Q: The target is a HEPN domain-containing protein from Coriobacteriia: MAKEYRGLLYAASVDVDTIDALASLGIAKYAESIGYHAQQAAEKLVKAVFEENGEAFPFTHNIASLLNRAQELNLLDFSEECLEQAAYLSSLISLTRYADAPDFQEGEALDAIRAFAVIARMVDANGYESILPTWVEHESYNLG

The starting nanobody, numbered sequentially along its chain, is: EVQLVESGGGLVQAGGSLRLSCVASGISISGNILAWYRQPPGNERDWVATIVLKVTRYADSVKGRFTVSRDNAKNTLYLQMNSLEPEDTATYYCWDYDSDIWGQGTLVTVSS

Predicted starting complex, target first:
């Protein structure tokens, strides 16, 4: 896919490309890194919505808080399921600060990819430019 | 000005239960990324559990025995610890991700 994104949306696209590359090398082997990048991609994607609307976003990595603020500003509408997936991704942020990697396996990485896809589809459904994983090439990304 | 204060630790026999509390001030814990960690004597800090909204995650070593929860009205995070084992002996800390503030810890000693 050609890189036409700018700003935070571009940064999110790099995280998505990284997930795709790591998954092709082995989801189980790179599970922690995949989880990290899924969280980062979702955070940046949601922050890009604020940026497009000229709104300041909270200085946080908590995606659930970002979604709630975006809803208060009437930028995004989303389901309770979407909020729960954002909360799941937000729960992974400690992978980057303090060690909890030994408990993060292939299943958790797949859940993180699915959670990102839910958020990305929500952003698209709200009429914003979004970034979806290449679903056909990565059938292990089954969104059930 | 963010403060987290743990309590509820103590001496308990193996198989017993304790409930730890973490009272927050200076932040609202509603929706925050909150976690419990523990530091066994002479060892490094280990992750125990994380809660964001209704989502909870647990270390494999405590799954099925520990439950993290919160009471937004009391601005308090809880850790219910059941079926305690001597290996659960540690100082337990609560942590808020956004502020990167830790509590002072509460000691749990599990005797055989």
């Amino acid at each position: 896919m050609a890189k036409e994104y700018r700003g935070l949306l571009y940064a999110a696209s790099v995280d998505v490309d990284t997930i795709d590359a790591l998954a092709s090398l082995g989801i189980a082997k790179y599970a922690e890194s995949i989880g990290y990048h899924a969280q980062q991609a979702a955070e940046k994607l949601v922050k890009a919505v604020f940026e497009e609307n000229g709104e300041a976003f909270p200085f946080t990595h908590n995606i659930a808080s970002l979604l709630n603020r975006a809803q208060e500003l009437n930028l995004l509408d989303f389901s309770e399921e979407c909020l729960e997936q954002a909360a799941y991704l937000s729960s992974l942020i400690s992978l980057t600060r303090y060690a909890d990697a030994p408990d993060f396996q292939e299943g958790e990485a797949l859940d993180a990819i699915r959670a990102f896809a839910v958020i990305a589809r929500m952003v698209d459904a709200n009429g914003y430019e979004s970034i979806l994983p290449t679903w056909v090439e990565h059938e292990s990304y089954n969104l059930g | 000005e963010v403060q987290l204060v743990e309590s509820g630790g103590g001496l308990v026999q193996a198989g017993g239960s304790l409930r730890l509390s973490c009272v927050a001030s200076g932040i609202s814990i509603s929706g925050n990324i909150l976690a419990w960690y523990r530091q066994p004597p002479g060892n490094e800090r280990d992750w125990v559990a994380t809660i964001v909204l209704k989502v909870t995650r647990y270390a494999d070593s405590v799954k099925g025995r520990f439950t993290v929860s919160r009471d937004n009205a009391k601005n308090t995070l809880y850790l219910q610890m059941n079926s305690l084992e001597p290996e659960d002996t540690a100082t337990y800390y609560c942590w808020d991700y956004d502020s990167d503030i830790w509590g002072q810890g509460t000691l749990v000693t599990v005797s055989s």

A: All structures and binding effects discussed here are computed predictions, not measurements.

Q: The first candidate makes the binder mutations G31S, V52W, A59H and D100Y. What happens?

A: Binder G31 hydrogen-bonds through its backbone to target N62, V52 rests on target A87, S90 and S91, and A59 has no lasting contact. D100 forms a salt bridge with target R97 and a hydrogen bond with target Y98. The predicted effect is strongly negative, with no reliable binding pose. Tryptophan may be too bulky against the helix, though no mutation is isolated.

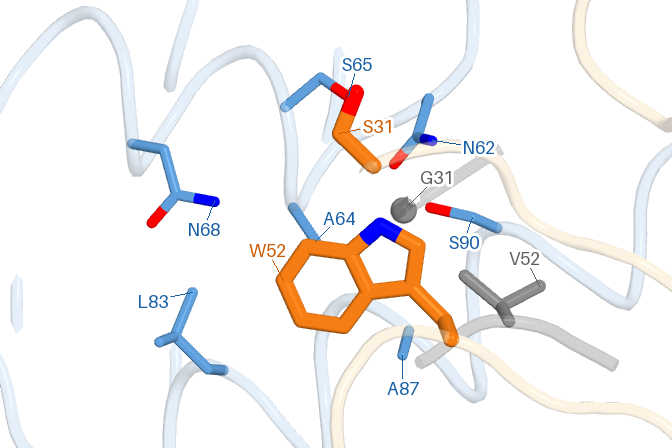
V52W and G31S near target N62, A87 and S90, with old side chains gray, new ones orange and target residues blue. Throughout, dashed lines are the polar contacts of just the one model drawn; the text counts only contacts that most of the models share.

Q: What about V52I with W95Q?

A: Binder V52 lies on that helix, and W95, in CDR3, meets target S94, R97 and Y98. The pair has a negative predicted effect. I52 keeps target A87 and S91 but loses S90, while Q95 holds no steady contact. Losing the broad aromatic surface probably matters.

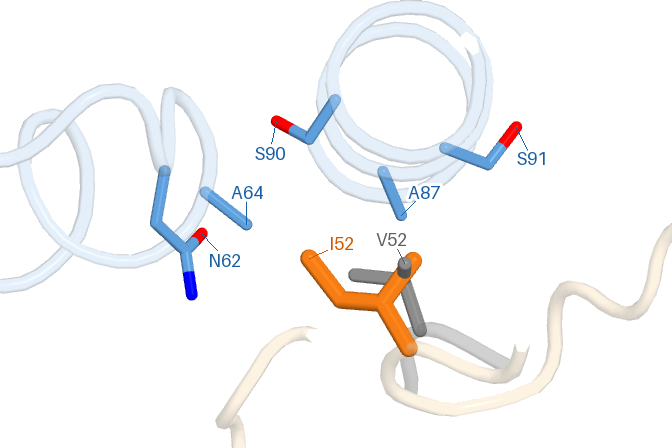
V52I beside target A87, S90 and S91.

Q: How do S28T, N32S, L53S and V55I fare?

A: In the binder's CDR1, S28 has no stable partner and N32 grazes target N62. In CDR2, L53 touches target A64, L83 and A87, and V55 touches target E84, A87 and Y88. The predicted effect is positive, and this candidate becomes the reference. T28 and S32 change little, S53 only brushes target A87, and I55 keeps target A87 and Y88. Contacts gained elsewhere, including G31's backbone bond to target S65, may reflect better-seated loops.

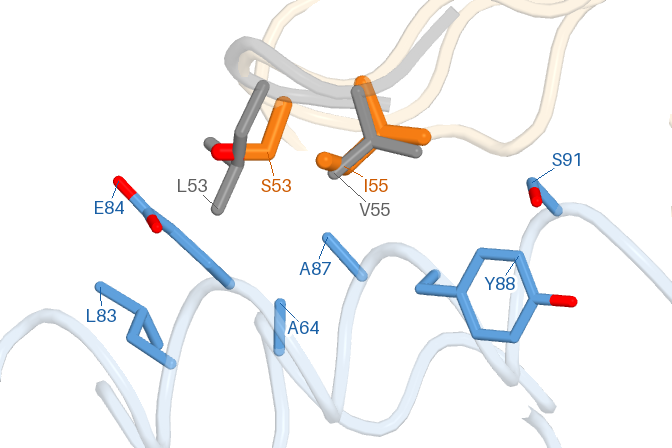
V55I and L53S near target L83, A87 and Y88.

Q: And S30E, I33A, I55V and R57N?

A: Binder S30 has no steady contact, I33 sits against target H61, N62 and S90, I55 against target A87 and Y88, and R57 against target S91 and L92. Here the predicted effect is strongly negative, and the pose becomes uncertain. Shortening three contacting side chains plausibly removes too much packing.

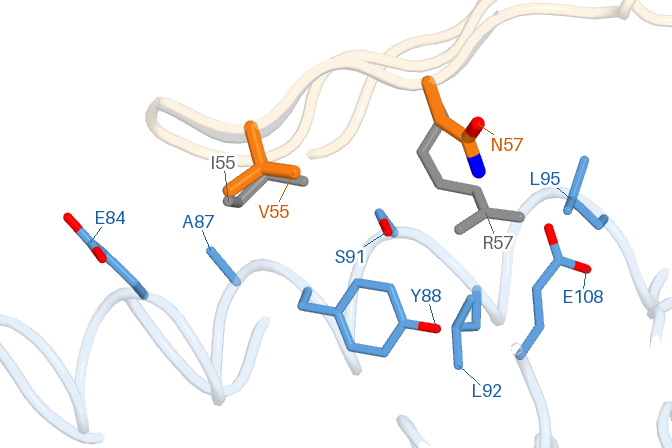
I55V and R57N, overlaid on the reference pose, near target A87, Y88, S91 and L92.

Q: What comes of G31Q, K54R, R57E and D98L?

A: Binder G31 bonds to target N62 and S65, K54 pairs with target E80, R57 lies on target S91 and L92, and D98 hydrogen-bonds to target T60 and H61's backbone. A large negative effect is predicted, without a dependable pose. Leucine cannot make aspartate's side-chain bonds, and reversing the charge at 57 may also hurt.

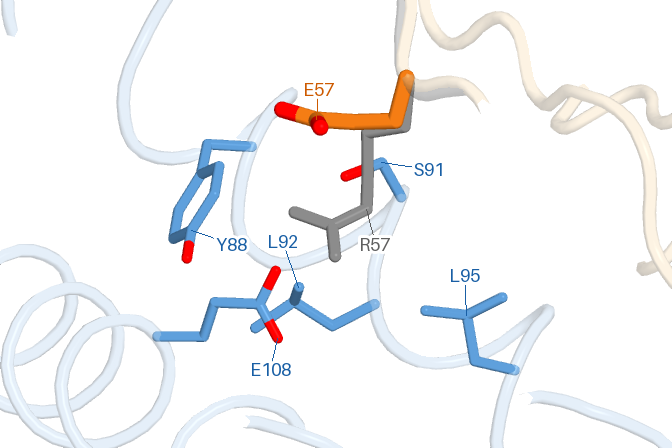
R57E, overlaid on the reference pose, near target S91, L92 and E108.

Q: What do I55L and Y97D do?

A: Binder I55 covers target A87 and Y88, while Y97 touches target H61, I93, S94 and R97, also hydrogen-bonding to the last. Their predicted effect is positive, so both enter the reference. L55 keeps the same partners, D97 retains only target H61, and R57 trades packing for a hydrogen bond to target S91. These contacts do not readily explain the gain.

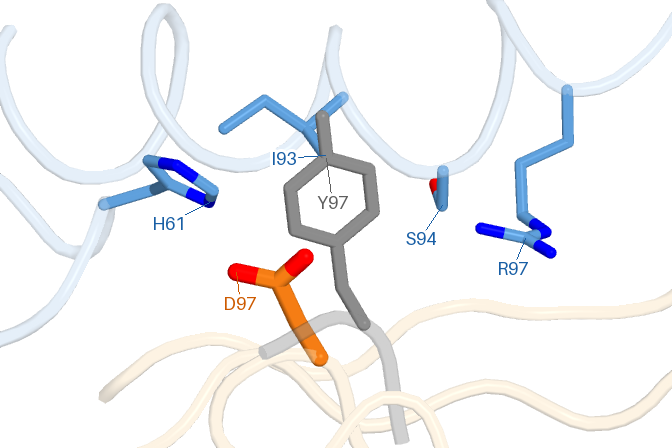
Y97D beside target H61, I93, S94 and R97.

Q: How about S32G, I33L, T50S and S53W?

A: Binder S32 and S53 skim target N62 and A64, respectively. I33 nestles among target H61, N62, S90 and I93, and T50 contacts target S91 and S94. The predicted effect is negative. G32 changes little and W53 spreads over target E80, L83, E84 and A87, but L33 shifts to target I93 and S94, and S50 keeps only its hydrogen bond to target S94. Poorer central packing may outweigh the added surface.

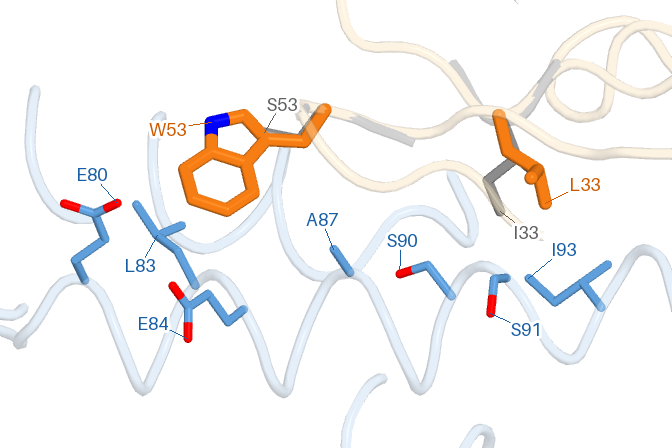
I33L and S53W near target E80, L83, E84, A87 and I93.

Q: And G31K, I33R and L55A?

A: Binder G31 bonds to target N62 and S65, I33 fits between target H61, N62, S90 and I93, and L55 covers target A87 and Y88. Together they have a strongly negative predicted effect, leaving no trustworthy pose. A long, charged arginine may not suit isoleucine's niche, and alanine offers the helix little surface.

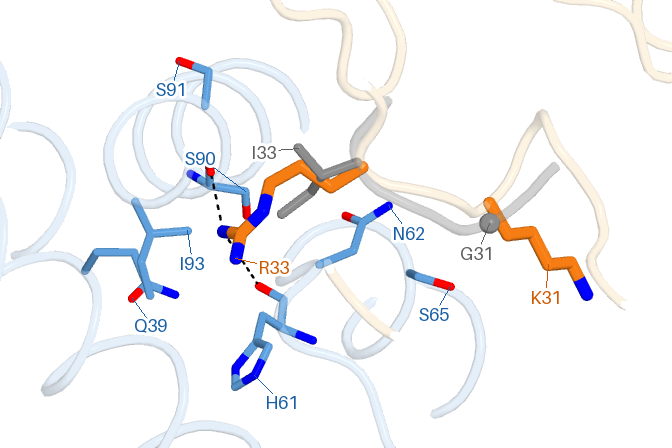
I33R and G31K near target H61, N62, S65 and I93.

Q: What about G31K with L55I and D97G?

A: Binder G31 and L55 start with those same contacts, and D97 leans on target H61. The predicted effect is positive, making this the reference. K31 preserves both backbone bonds, I55 still covers target A87 and Y88, and G97 only skims the target. R57 now touches target L92 and bonds to target S91's backbone, which may contribute. Since lysine is tolerated here, the previous loss probably comes from I33R, L55A or both.

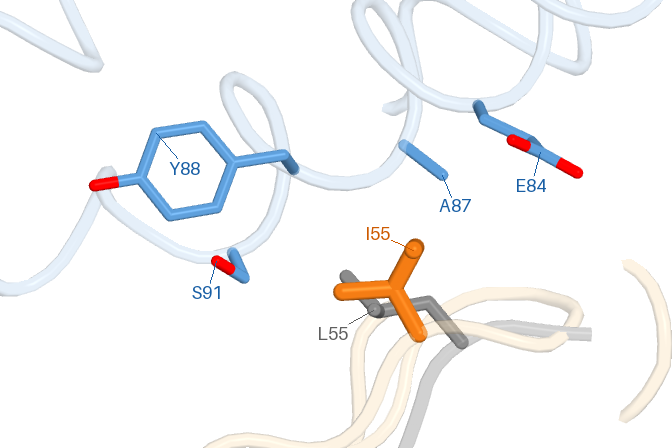
L55I beside target A87 and Y88.

Q: How do I33Y, I55Y and G97W turn out?

A: Binder I33 and I55 occupy the sites just described, and G97 lightly touches target H61, I93 and R97. The predicted effect is negative and large. No convincing pose emerges, perhaps because three added aromatic side chains crowd the interface.

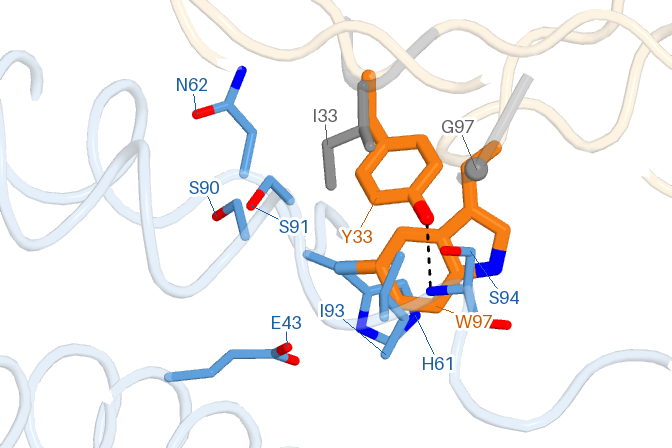
I33Y and G97W near target H61, N62, S90 and I93.

Q: What happens with R57K and G97S?

A: Binder R57 lies along target Y88 and L92 and bonds to target S91's backbone, while G97 grazes target H61, I93 and R97. This candidate's predicted effect is negative. S97 makes the same faint contacts, but K57 merely rests on target S91, suggesting that arginine's reach and flat, hydrogen-bonding tip are useful.

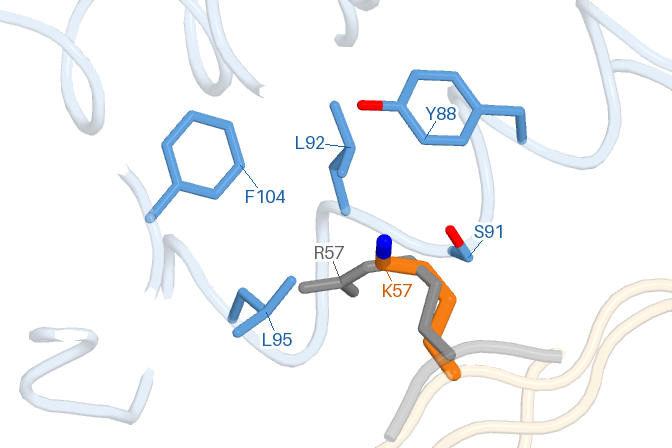
R57K beside target Y88, S91 and L92.

Q: And S32N, W95D and D98R?

A: Binder S32 brushes target N62, W95 presses against target I93, S94 and Y98, and D98 bonds to target T60 and H61. The prediction shows a strongly negative effect and no settled pose. Plausibly, CDR3 loses both its aromatic packing and a short hydrogen-bond acceptor.

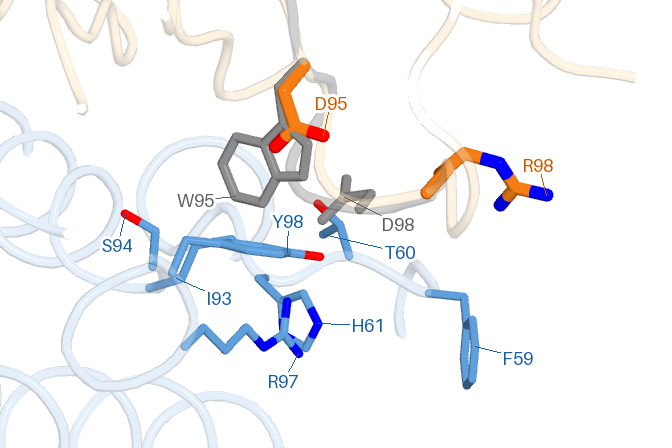
D98R and W95D, overlaid on the reference pose, near target T60, H61, S94 and Y98.

Q: What about T50L, A59H and D98R?

A: Binder T50 touches target S91, A59 just reaches target D103, and D98 holds the target loop at T60 and H61. Again the predicted effect is strongly negative, with placement uncertain. Every candidate replacing D98 fares this way, which suggests its bonds matter, although other mutations always accompany it.

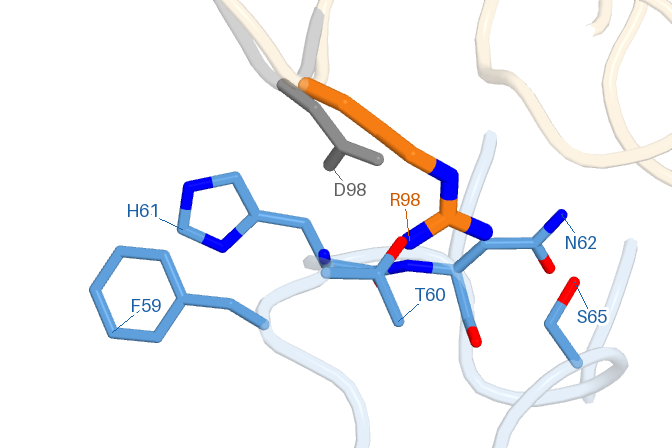
D98R, overlaid on the reference pose, near target T60 and H61.

Q: How do T50A, V52A and G97R fare?

A: Binder T50 meets target S91, V52 covers target A87, S90 and S91, and G97 skims target H61, I93 and R97. A strongly negative effect is predicted, and no pose is credible. The alanines may leave gaps against the helix, while arginine could repel target R97.

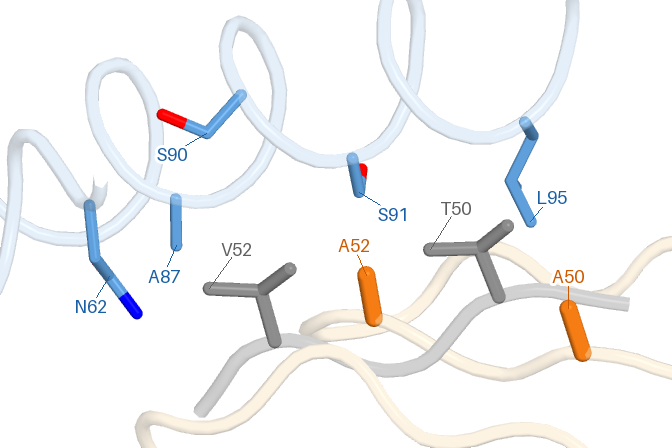
V52A and T50A beside target A87, S90 and S91.

Q: What do K31G, S53L and G97D do?

A: Binder K31's backbone bonds to target N62 and S65, S53 grazes target A87, and G97 has the same light contacts. The predicted effect is negative. L53 gains packing against target L83 and A87, but G31 bonds only to target N62, and D97 adds nothing firm. Binder I33 and D98 also lose packing against target H61 and T60, respectively, so a looser hold on that loop may be responsible.

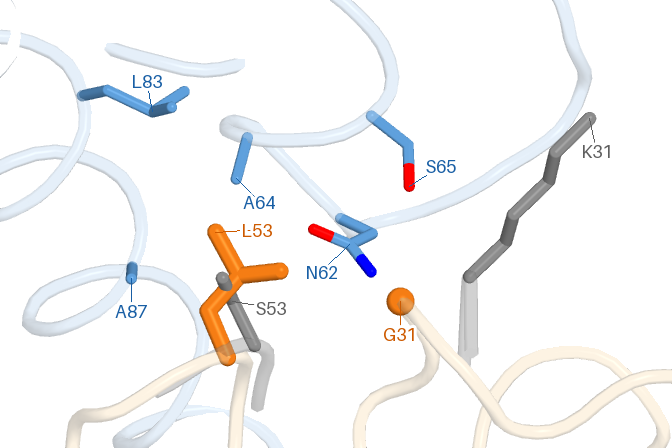
K31G and S53L near target N62, S65, L83 and A87.

Q: And V52W, A59K and D100Q?

A: Binder V52 sits on target A87, S90 and S91, A59 brushes target D103, and D100 touches and hydrogen-bonds to target Y98. The predicted effect is strongly negative, with no reliable pose. Both V52W candidates share this result, consistent with crowding, but both also alter positions 59 and 100.

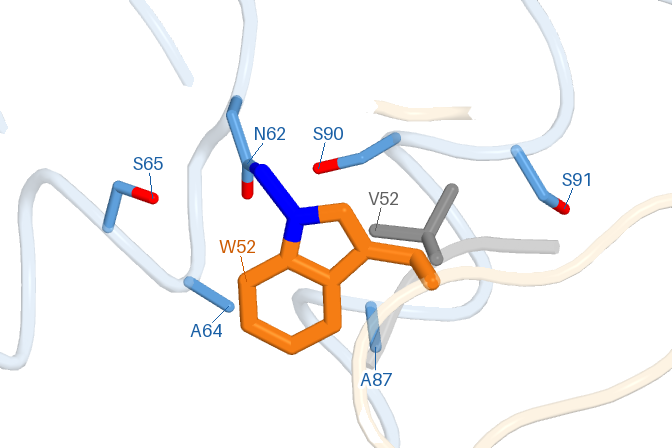
V52W beside target A87, S90 and S91.

Q: Which design comes out best overall?

A: The reference formed by adding G31K, L55I and D97G, which is predicted to be far better than the start. Altogether it carries S28T, G31K, N32S, L53S, V55I and Y97G: EVQLVESGGGLVQAGGSLRLSCVASGITISKSILAWYRQPPGNERDWVATIVSKITRYADSVKGRFTVSRDNAKNTLYLQMNSLEPEDTATYYCWDGDSDIWGQGTLVTVSS

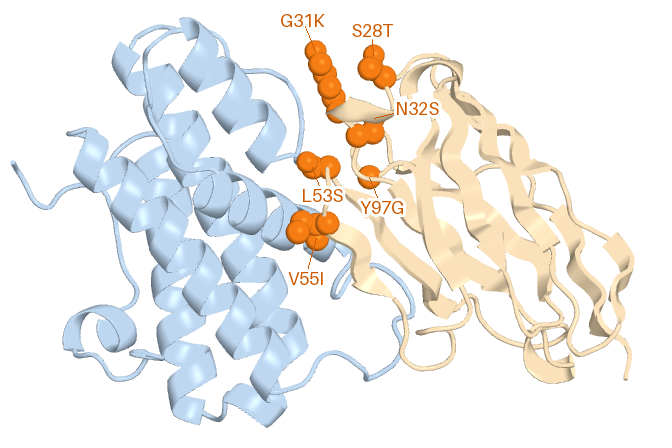
The final complex, with the target pale blue, the binder pale orange and side chains that differ from the start as orange spheres.

Q: What does this target want from a binder?

A: The predictions favor compact, branched side chains against the target helix around A87 to I93: binder I33, T50, V52 and isoleucine or leucine at 55, with R57 alongside. Binder aromatics Y37, W95 and W102 gather on target Y98, where binder D100 adds a hydrogen bond. Target T60 to S65 takes hydrogen bonds from binder D98 and the backbone at 31. The best design also has small residues at 53 and 97.

The predictions disfavor candidates that greatly enlarge or shrink binder positions 33, 52 or 55, put tryptophan or arginine at 97, or replace R57, W95 or D98. Because every candidate combines mutations, each single-position preference remains an inference.